# Fitting a nanobody to a surface of mixed charge

How does a binder hold on to a surface where acidic, basic and hydrophobic side chains are scattered across loops and helices? Covering a hydrophobic patch is usually rewarding, but any charged group that gives up its water along the way needs a new partner.

That is the problem posed by our target, a saccharopine dehydrogenase NADP binding domain-containing protein from Peronosporaceae. The binder is a 112-residue nanobody. All structures and outcomes here are computed rather than measured, and real binding may differ.

Target sequence: MPSTRNVTDKRFDVVVYGATGFTGSLVARYVAAESESAVGNPSAIKWALAARSATKLTQVKEQLKTELPEVDPALIDAIPVVVADSSNEESLVQMVQQTKVVVSLVGPYKLYGELLIKACAENGGALL

Starting nanobody: EVQLVESGGGLVQAGGSLRLSCVASGIDIELVGMAWYRQPPGNERDWVATIGSSATSYADSVKGRFTVSRDNAKNTLYLQMNSLEPEDTATYYCWDFAYHIWGQGTLVTVSS

Co-folded model of the target and the binder:
Amino acid sequence: MPSTRNVTDKRFDVVVYGATGFTGSLVARYVAAESESAVGNPSAIKWALAARSATKLTQVKEQLKTELPEVDPALIDAIPVVVADSSNEESLVQMVQQTKVVVSLVGPYKLYGELLIKACAENGGALL
Amino acid sequence: EVQLVESGGGLVQAGGSLRLSCVASGIDIELVGMAWYRQPPGNERDWVATIGSSATSYADSVKGRFTVSRDNAKNTLYLQMNSLEPEDTATYYCWDFAYHIWGQGTLVTVSS
């Protein structure tokens, strides 16, 4: 029977906003390991990378391919992405609505994080 | 509702070709990484191919014979399988990296 998913579940478990090479590398390695173990694991973590623009997300993925030559570049390309700008509250709300947890590496929070904190508080997202 | 539906399987002689389709609904395959897996009779599901935004990759056993592609206008993922061997006999599934779902599968049988 075809597999379907109830869309009232949030699409992602964790969205990493402002990914560094280290945090992005953890996601890339996780995705690579999961694809080798076969799909259908309900405990598998659904990740996405978020940044202020599609251009920035492309740059992050290309950097990850360079930093992680042992990881299949097609797997890095396959990591889901979300565009969200810390100065655009609507984009932050849409990001938070898609995930259970946001991990934000965009700093400093005092200057740029207030809209994200508000979006998480108002839309049931955990912020780390 | 997100759904993936595989089709195009069938019986083919060794050396033959088939093209499998995976029609997606509720998800935009242009924005999501996709993959093909297969499950040989009595065995675990094995990875076949992955397609991301710009890169593709293949299991060593299918390199040069299989090609993954997509038609974004039809929201459909394809697997072109050439030079089929009896060892390619399996149920083929597509998979998405966003929702972690797959379809019902489509059976490919390659006779010697």

Numbering runs sequentially along each chain, with no antibody scheme. At the start, the nanobody's second binding loop, CDR2, lies against the target from Asp72 to Asp77. CDR3 and nearby framework residues reach the target's N-terminal segment and its stretch from Val39 to Lys46. Each variant is made from the best design so far, the current lead, and compared with it.

## 1. S53H

Is complex formation predicted to be favoured or disfavoured by S53H? Favoured, and this variant becomes the current lead.

In CDR2, Ser53 only grazes target Asp77, whereas His53 hydrogen-bonds to it through the backbone. The benefit may therefore come from how the loop sits. Elsewhere, binder Phe97 trades target Val31 for Ser35, and some packing on target Thr4 and Arg5 is lost.

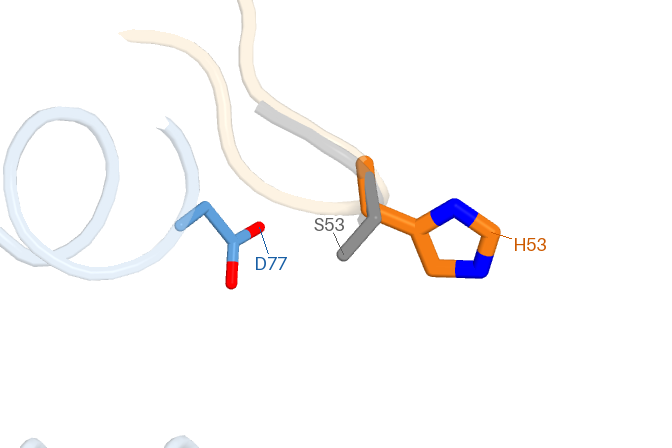
S53H beside target Asp77, with the old side chain in gray, the new one in orange and the target in blue. Each close-up shows one of several predicted models, with close polar atoms joined by dashes; some don't hold up in repeat predictions, and the text doesn't count them.

## 2. G33Y/G52N

Should we expect G33Y/G52N to improve, impair or maintain binding? It likely impairs it severely.

Gly33 in CDR1 and Gly52 in CDR2 both skim target Ala78, and Gly52 also lies near target Ala74 and Asp77. With both replaced, the nanobody cannot be placed reliably. There may be little room for side chains against this helix, though neither mutation can be singled out.

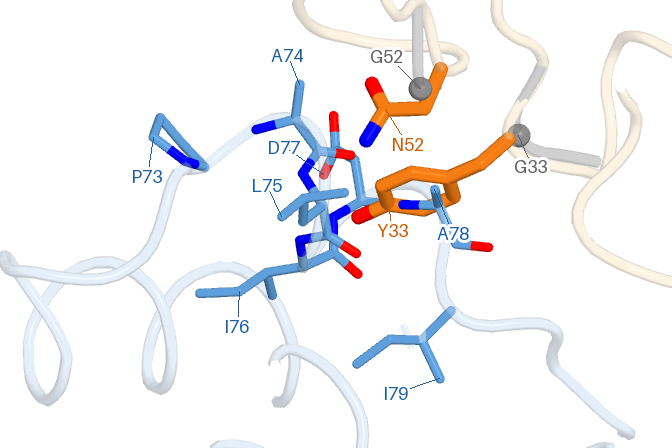
G33Y/G52N laid onto the earlier design's pose, beside target Pro73 through Ile79.

## 3. H53Q/Y99E

Is there any predicted binding penalty from H53Q/Y99E? None: it brings a bonus, and both mutations are carried forward.

In CDR3, Tyr99 rests against target Arg11. Glu99 forms salt bridges with target Arg5 and Arg11, plus a backbone hydrogen bond to Lys46. The binder's Glu1 and Val2 also gain hydrogen bonds to target Thr4 and Arg5. Since Gln53 loses the backbone bond to target Asp77, charge pairing looks the likelier explanation, but the two effects are not separated here.

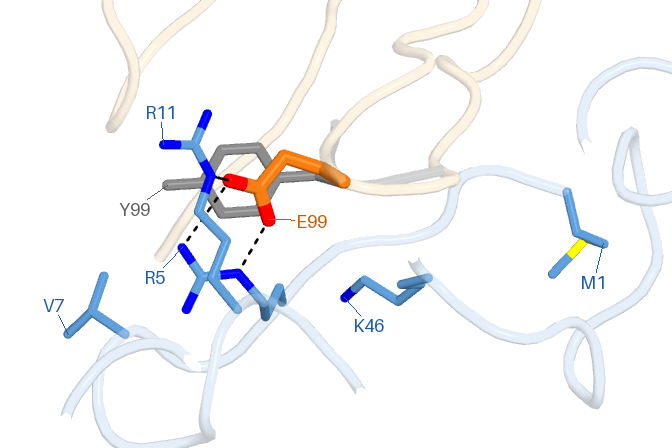
Y99E with target Arg5, Arg11 and Lys46.

## 4. G52H/F97Y

Is the modelled effect of G52H/F97Y on affinity positive, negative or null? Strongly negative.

The nanobody adopts a different pose. His52 meets target Tyr109, Ile117 and Leu127 instead of the helix that glycine skims. In CDR3, Phe97's packing on target Ser35, Leu75 and Ala78 gives way to faint contacts with Ile117 and Leu127. Crowding at position 52 is a plausible cause, although the tyrosine could contribute.

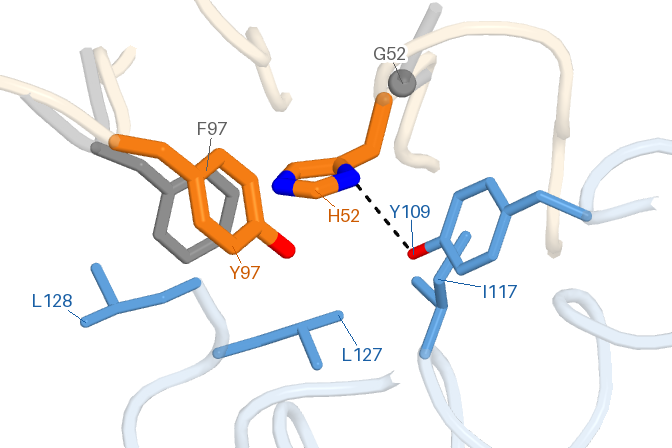
G52H/F97Y with the old binder laid onto the new pose, near target Tyr109, Ile117 and Leu127.

## 5. S57G

Say we put S57G into the binder: is the prediction a gain, a loss or no real change in binding? A large loss.

Ser57 in CDR2 hydrogen-bonds to target Asp72, and glycine has no hydroxyl to offer that carboxylate. Contacts between the two proteins' N-terminal segments also disappear, suggesting that this small polar anchor helps position the whole nanobody.

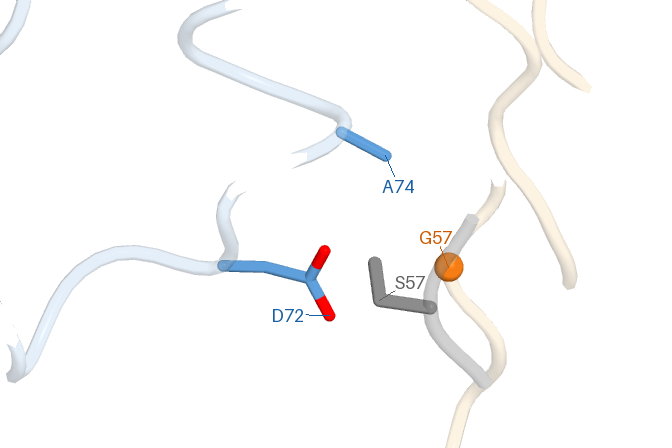
S57G beside target Asp72 and Ala74.

## 6. A55D/F97L

Does A55D/F97L favour or disfavour the computed complex? It strongly disfavours it, leaving no dependable pose.

In the current lead, Ala55 of CDR2 nestles against target Pro73 and Ala74, with its backbone bonded to Asp77. An aspartate there might repel that acid, while leucine at 97 might cover target Leu75 and Ala78 less well than a ring. Either or both could be responsible.

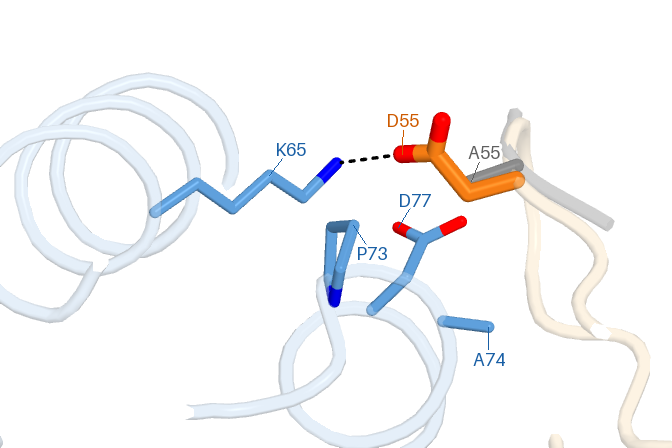
A55D among target Lys65, Pro73, Ala74 and Asp77.

## 7. I27Y/A55K

Is I27Y/A55K expected to improve, impair or maintain binding? It likely maintains it, and the current lead stays.

Ile27 in CDR1 has no consistent target contact, and Tyr27 merely brushes target Arg11. Lys55 keeps the backbone bond to target Asp77 and lies against Ala74 and Asp77, but forms no salt bridge. Binder Ser54 loses a hydrogen bond to target Lys65. Placing opposite charges close together does not guarantee a benefit.

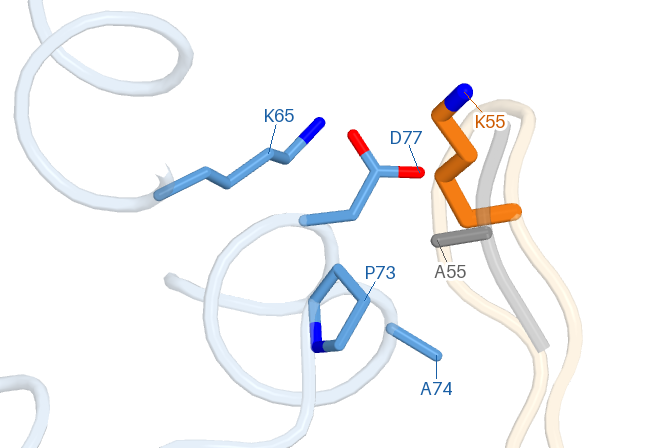
A55K with target Lys65, Pro73, Ala74 and Asp77.

## 8. G33D

Does G33D carry a predicted binding penalty? Yes, a heavy one.

Gly33 sits at the edge of contact with target Ala78, and with aspartate in its place no trustworthy pose emerges. This single mutation shows that position 33 is sensitive in its own right. Tight space or a need for glycine's backbone freedom would fit both this result and the earlier tyrosine variant.

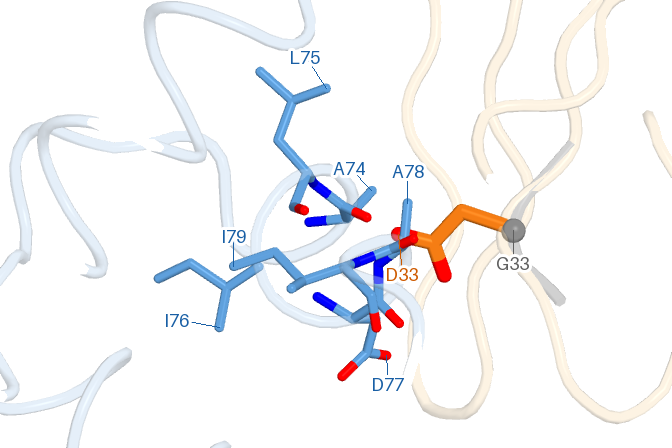
G33D laid onto the earlier design's pose, beside target Ala74 through Ile79.

## 9. S57R/W95F

Is the computed effect of S57R/W95F on affinity positive, negative or null? Negative, by a wide margin.

The mutations remove the serine that bonds to target Asp72 and the CDR3 tryptophan that covers target Ala38 and Val39. Arginine could in principle pair with aspartate, but it is much longer than serine. The resulting pose is too uncertain to show which change does the damage.

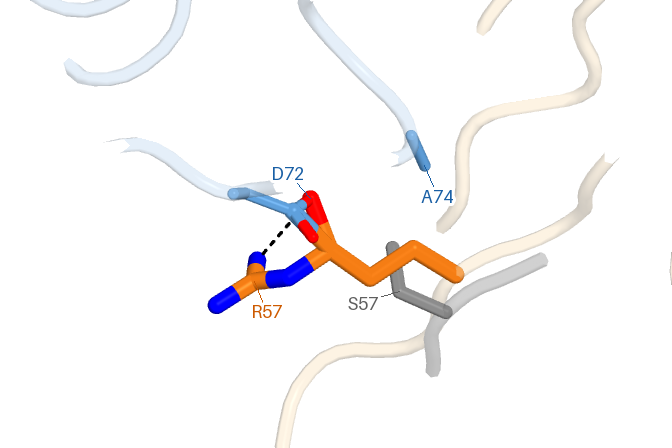
S57R near target Asp72 and Ala74.

## 10. V32D/F97Y

Suppose the binder carries V32D/F97Y: gain, loss or no real change in predicted binding? A gain, and the pair joins the current lead.

Val32 in CDR1 hardly reaches target Arg11, whereas Asp32 forms a salt bridge with it, giving that arginine another acidic partner alongside binder Glu99. Tyr97 keeps the ring's contacts with target Leu75 and Ala78 but loses Ser35. The salt bridge is the more obvious explanation, though neither mutation is tested alone.

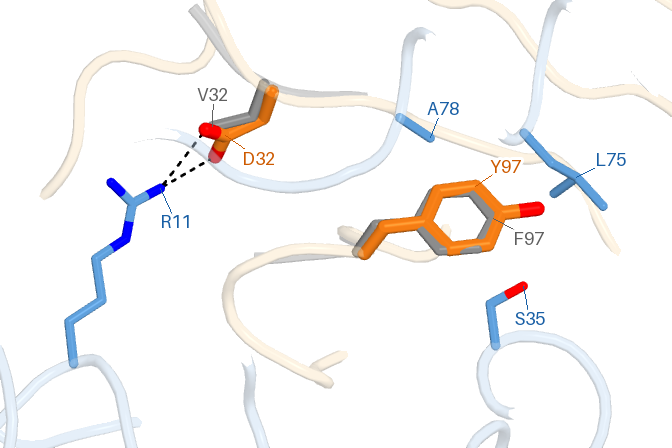
V32D/F97Y with target Arg11, Ser35, Leu75 and Ala78.

## 11. T50W

Is the modelled complex favoured or disfavoured by T50W? Strongly disfavoured.

Thr50 in CDR2 touches target Ala74, and tryptophan extends that contact to Leu75. However, binder Gln3, Ala55 and Ala98 lose their packing on target Thr4, Ala74 and Phe12, respectively. The bulky ring may act as a wedge, gaining contact locally at the expense of the wider fit.

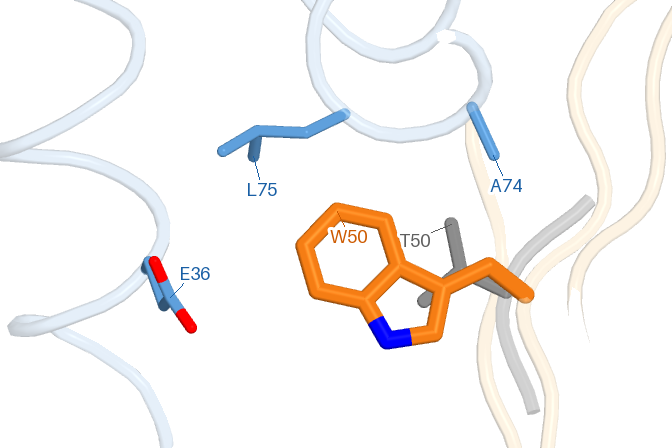
T50W beside target Glu36, Ala74 and Leu75.

## 12. A55S

Would you estimate that A55S improves, impairs or maintains binding? It is predicted to maintain it, and is not kept.

Ser55 adds a side-chain hydrogen bond to target Asp77 while preserving the backbone one. It gives up alanine's packing on target Pro73 and Ala74, and binder Glu99 loses its bond to target Lys46. The gains and losses appear to cancel.

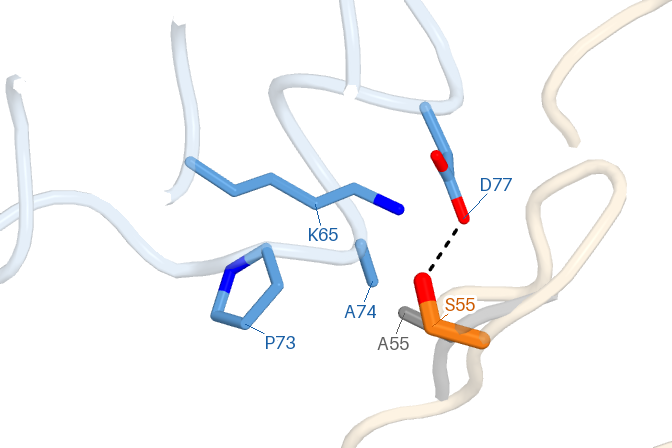
A55S among target Lys65, Pro73, Ala74 and Asp77.

## 13. W95I

Any computed binding penalty from W95I? Yes, a large one.

Trp95 spans target Ala38 and Val39, while the smaller isoleucine reaches only Val39. Binder Tyr97 and His100 pick up contacts nearby, but binder Tyr37 loses target Val39, and contacts with target Thr4 and Lys65 lapse too. Hydrophobicity alone seems insufficient here, and the breadth of the indole ring probably matters.

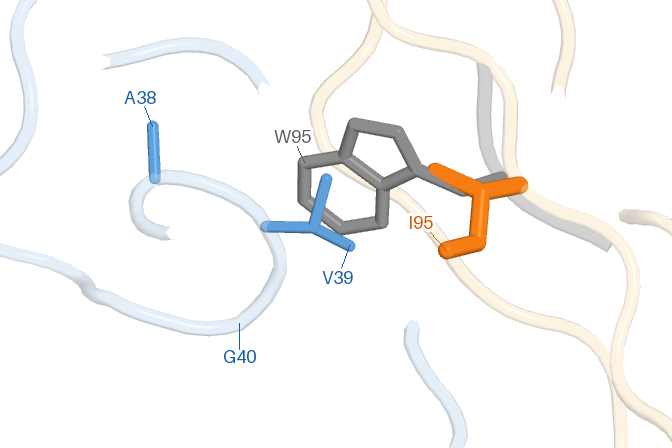
W95I against target Ala38, Val39 and Gly40.

## 14. S54F/A98N

Is S54F/A98N expected to have a positive, negative or null effect on affinity? A sharply negative one.

Ser54 in CDR2 hydrogen-bonds to target Lys65 and Asp77. Phenylalanine's side chain cannot, and in a shifted pose it settles on the target's Ala54, Leu57 and Val81. Asn98 in CDR3 retains alanine's contacts with target Phe12 and Pro80. That points toward position 54, without proving it.

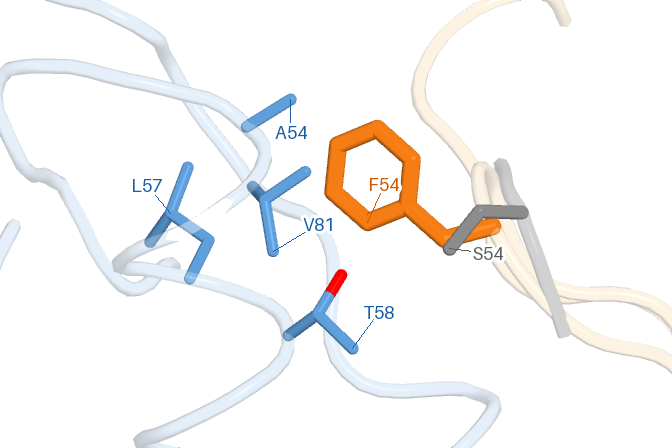
S54F with the old binder laid onto the new pose, near target Ala54, Leu57, Thr58 and Val81.

## 15. E99Q

Say we introduce E99Q: does modelled binding show a gain, a loss or no real change? A large loss.

Glutamine has nearly the shape of glutamate but no charge. The salt bridges to target Arg5 and Arg11 vanish, as do the backbone bond to target Lys46 and contacts made by binder Glu1 and Val2. This is good evidence that the negative charge matters.

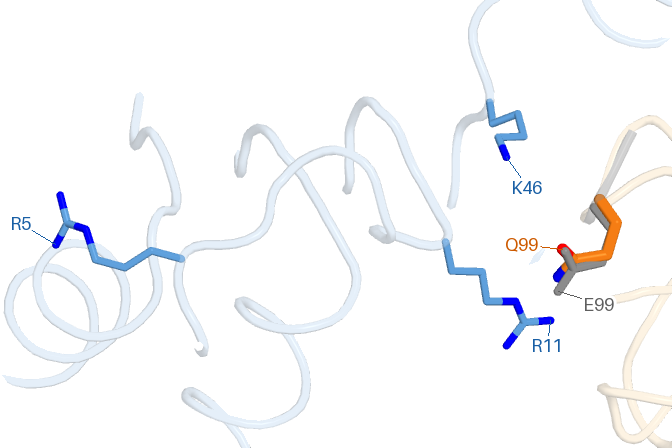
E99Q with target Arg5, Arg11 and Lys46.

## 16. E99W

Is complex formation expected to be favoured or disfavoured by E99W? Disfavoured, though less severely than with glutamine.

The salt bridges are lost again, but Trp99 lies against target Arg5 and Arg11 and makes a backbone bond to Arg5. Binder Ile101 also gains contact with that arginine. Aromatic rings often pack well on arginine, which may partly compensate for the missing charge.

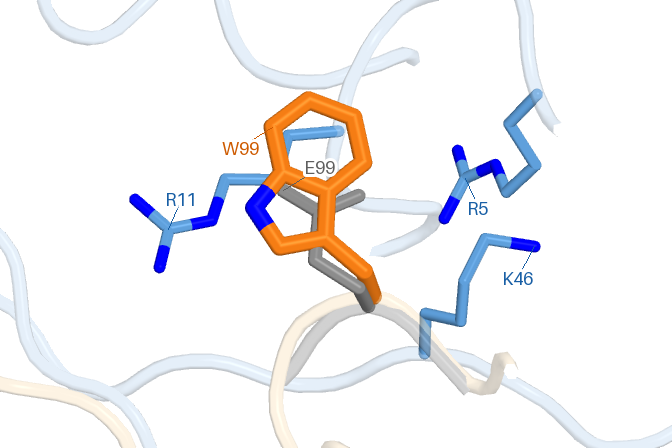
E99W beside target Arg5, Arg11 and Lys46.

## 17. E99P/I101H

Should E99P/I101H improve, impair or maintain predicted binding? It likely impairs it greatly.

Pro99 touches target Lys46 but has neither a charge for the arginines nor a backbone NH to donate. Further along CDR3, Ile101's packing on target Ser3 and Thr4 is replaced by histidine's glancing contact with Arg11. The pose shifts, and both mutations may loosen the hold on the target's N-terminal segment.

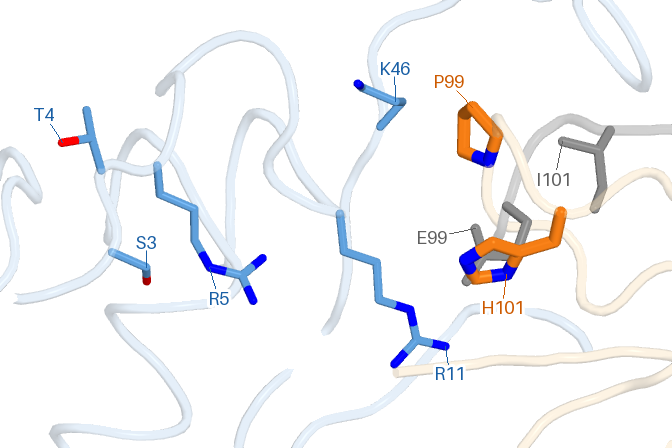
E99P/I101H with target Ser3, Thr4, Arg5, Arg11 and Lys46.

## 18. G52S

Is the predicted effect of G52S on affinity positive, negative or null? Negative.

Ser52 presses on target Asp77, which glycine only skims. Nearby, binder Ser54 loses its hydrogen bond to target Lys65 and its backbone bond to Asp77. Even a small side chain seems to disturb this close fit, consistent with the larger losses in the variants carrying asparagine or histidine here.

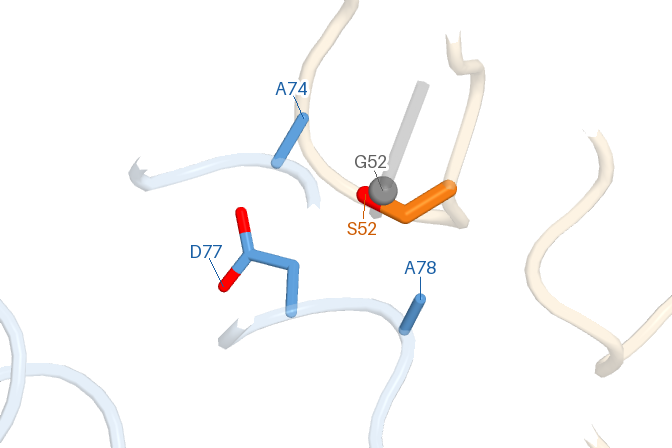
G52S beside target Ala74, Asp77 and Ala78.

## 19. S54T/H100N

Suppose we make S54T/H100N: gain, loss or no real change in computed binding? A large loss.

Thr54 preserves serine's hydrogen bonds to target Lys65 and Asp77. In CDR3, His100 contacts target Ala44 and Lys46, while Asn100 keeps only Lys46. Binder Val2 and Gln3 also lose their hold on target Arg5 and Thr4. These changes do not clearly explain so large a drop, or say which mutation causes it.

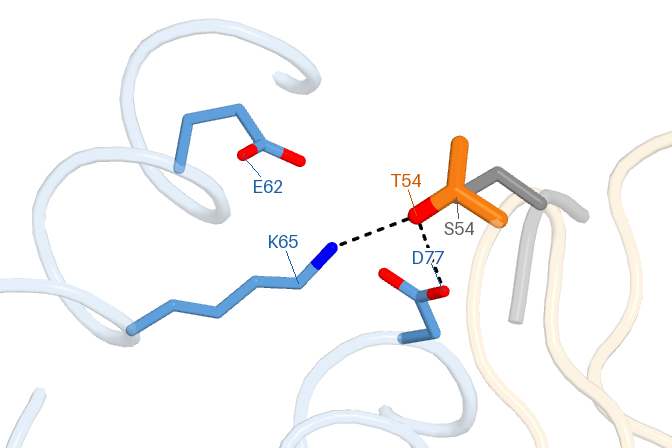
S54T with target Glu62, Lys65 and Asp77.

## What this target wants from a binder

The best design is variant 10, which carries V32D/S53Q/F97Y/Y99E relative to the start. It is predicted to bind far better than the starting nanobody, and its interface is modelled with confidence.

Final sequence: EVQLVESGGGLVQAGGSLRLSCVASGIDIELDGMAWYRQPPGNERDWVATIGQSATSYADSVKGRFTVSRDNAKNTLYLQMNSLEPEDTATYYCWDYAEHIWGQGTLVTVSS

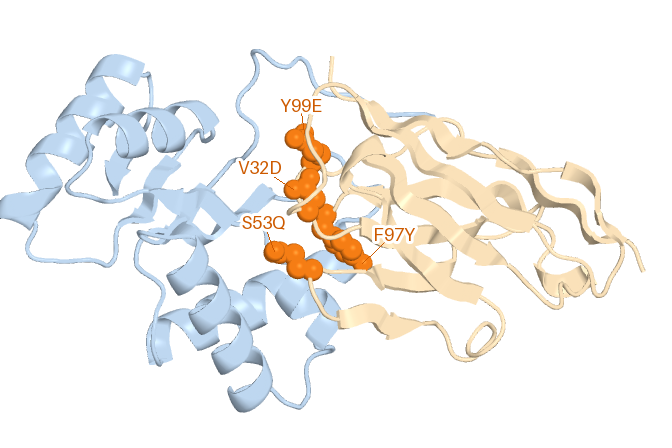
The whole final complex, with the target in pale blue, the binder in pale orange and the side chains that differ from the start as orange spheres.

The predictions favour acidic side chains facing the target's arginines. Binder Glu99 pairs with target Arg5 and Arg11, and neither glutamine nor tryptophan matches it. Binder Asp32 also pairs with Arg11, although its benefit is seen only together with Tyr97.

Along the target's stretch from Asp72 to Ala78, they favour a close fit built on small residues: glycine at binder positions 33 and 52, threonine at 50, and hydrogen-bonding serines at 54 and 57. Positions 53 and 55 bond to target Asp77 through their backbones in the final design, which may explain why they accept several side chains.

On the hydrophobic patches, they favour aromatic rings, with binder Trp95 over target Ala38 and Val39, and tyrosine or phenylalanine at 97 over target Leu75 and Ala78. Binder His100 and Ile101 seem worth keeping, though each is changed only in a pair. So do Trp102 and the nanobody's first residues, which are never mutated but hold the target's N-terminal segment.

The changes to avoid, according to these predictions, are adding bulk at binder positions 33, 50 or 52, removing the hydroxyl at 57 or probably 54, shrinking Trp95, and giving up the negative charge at 99.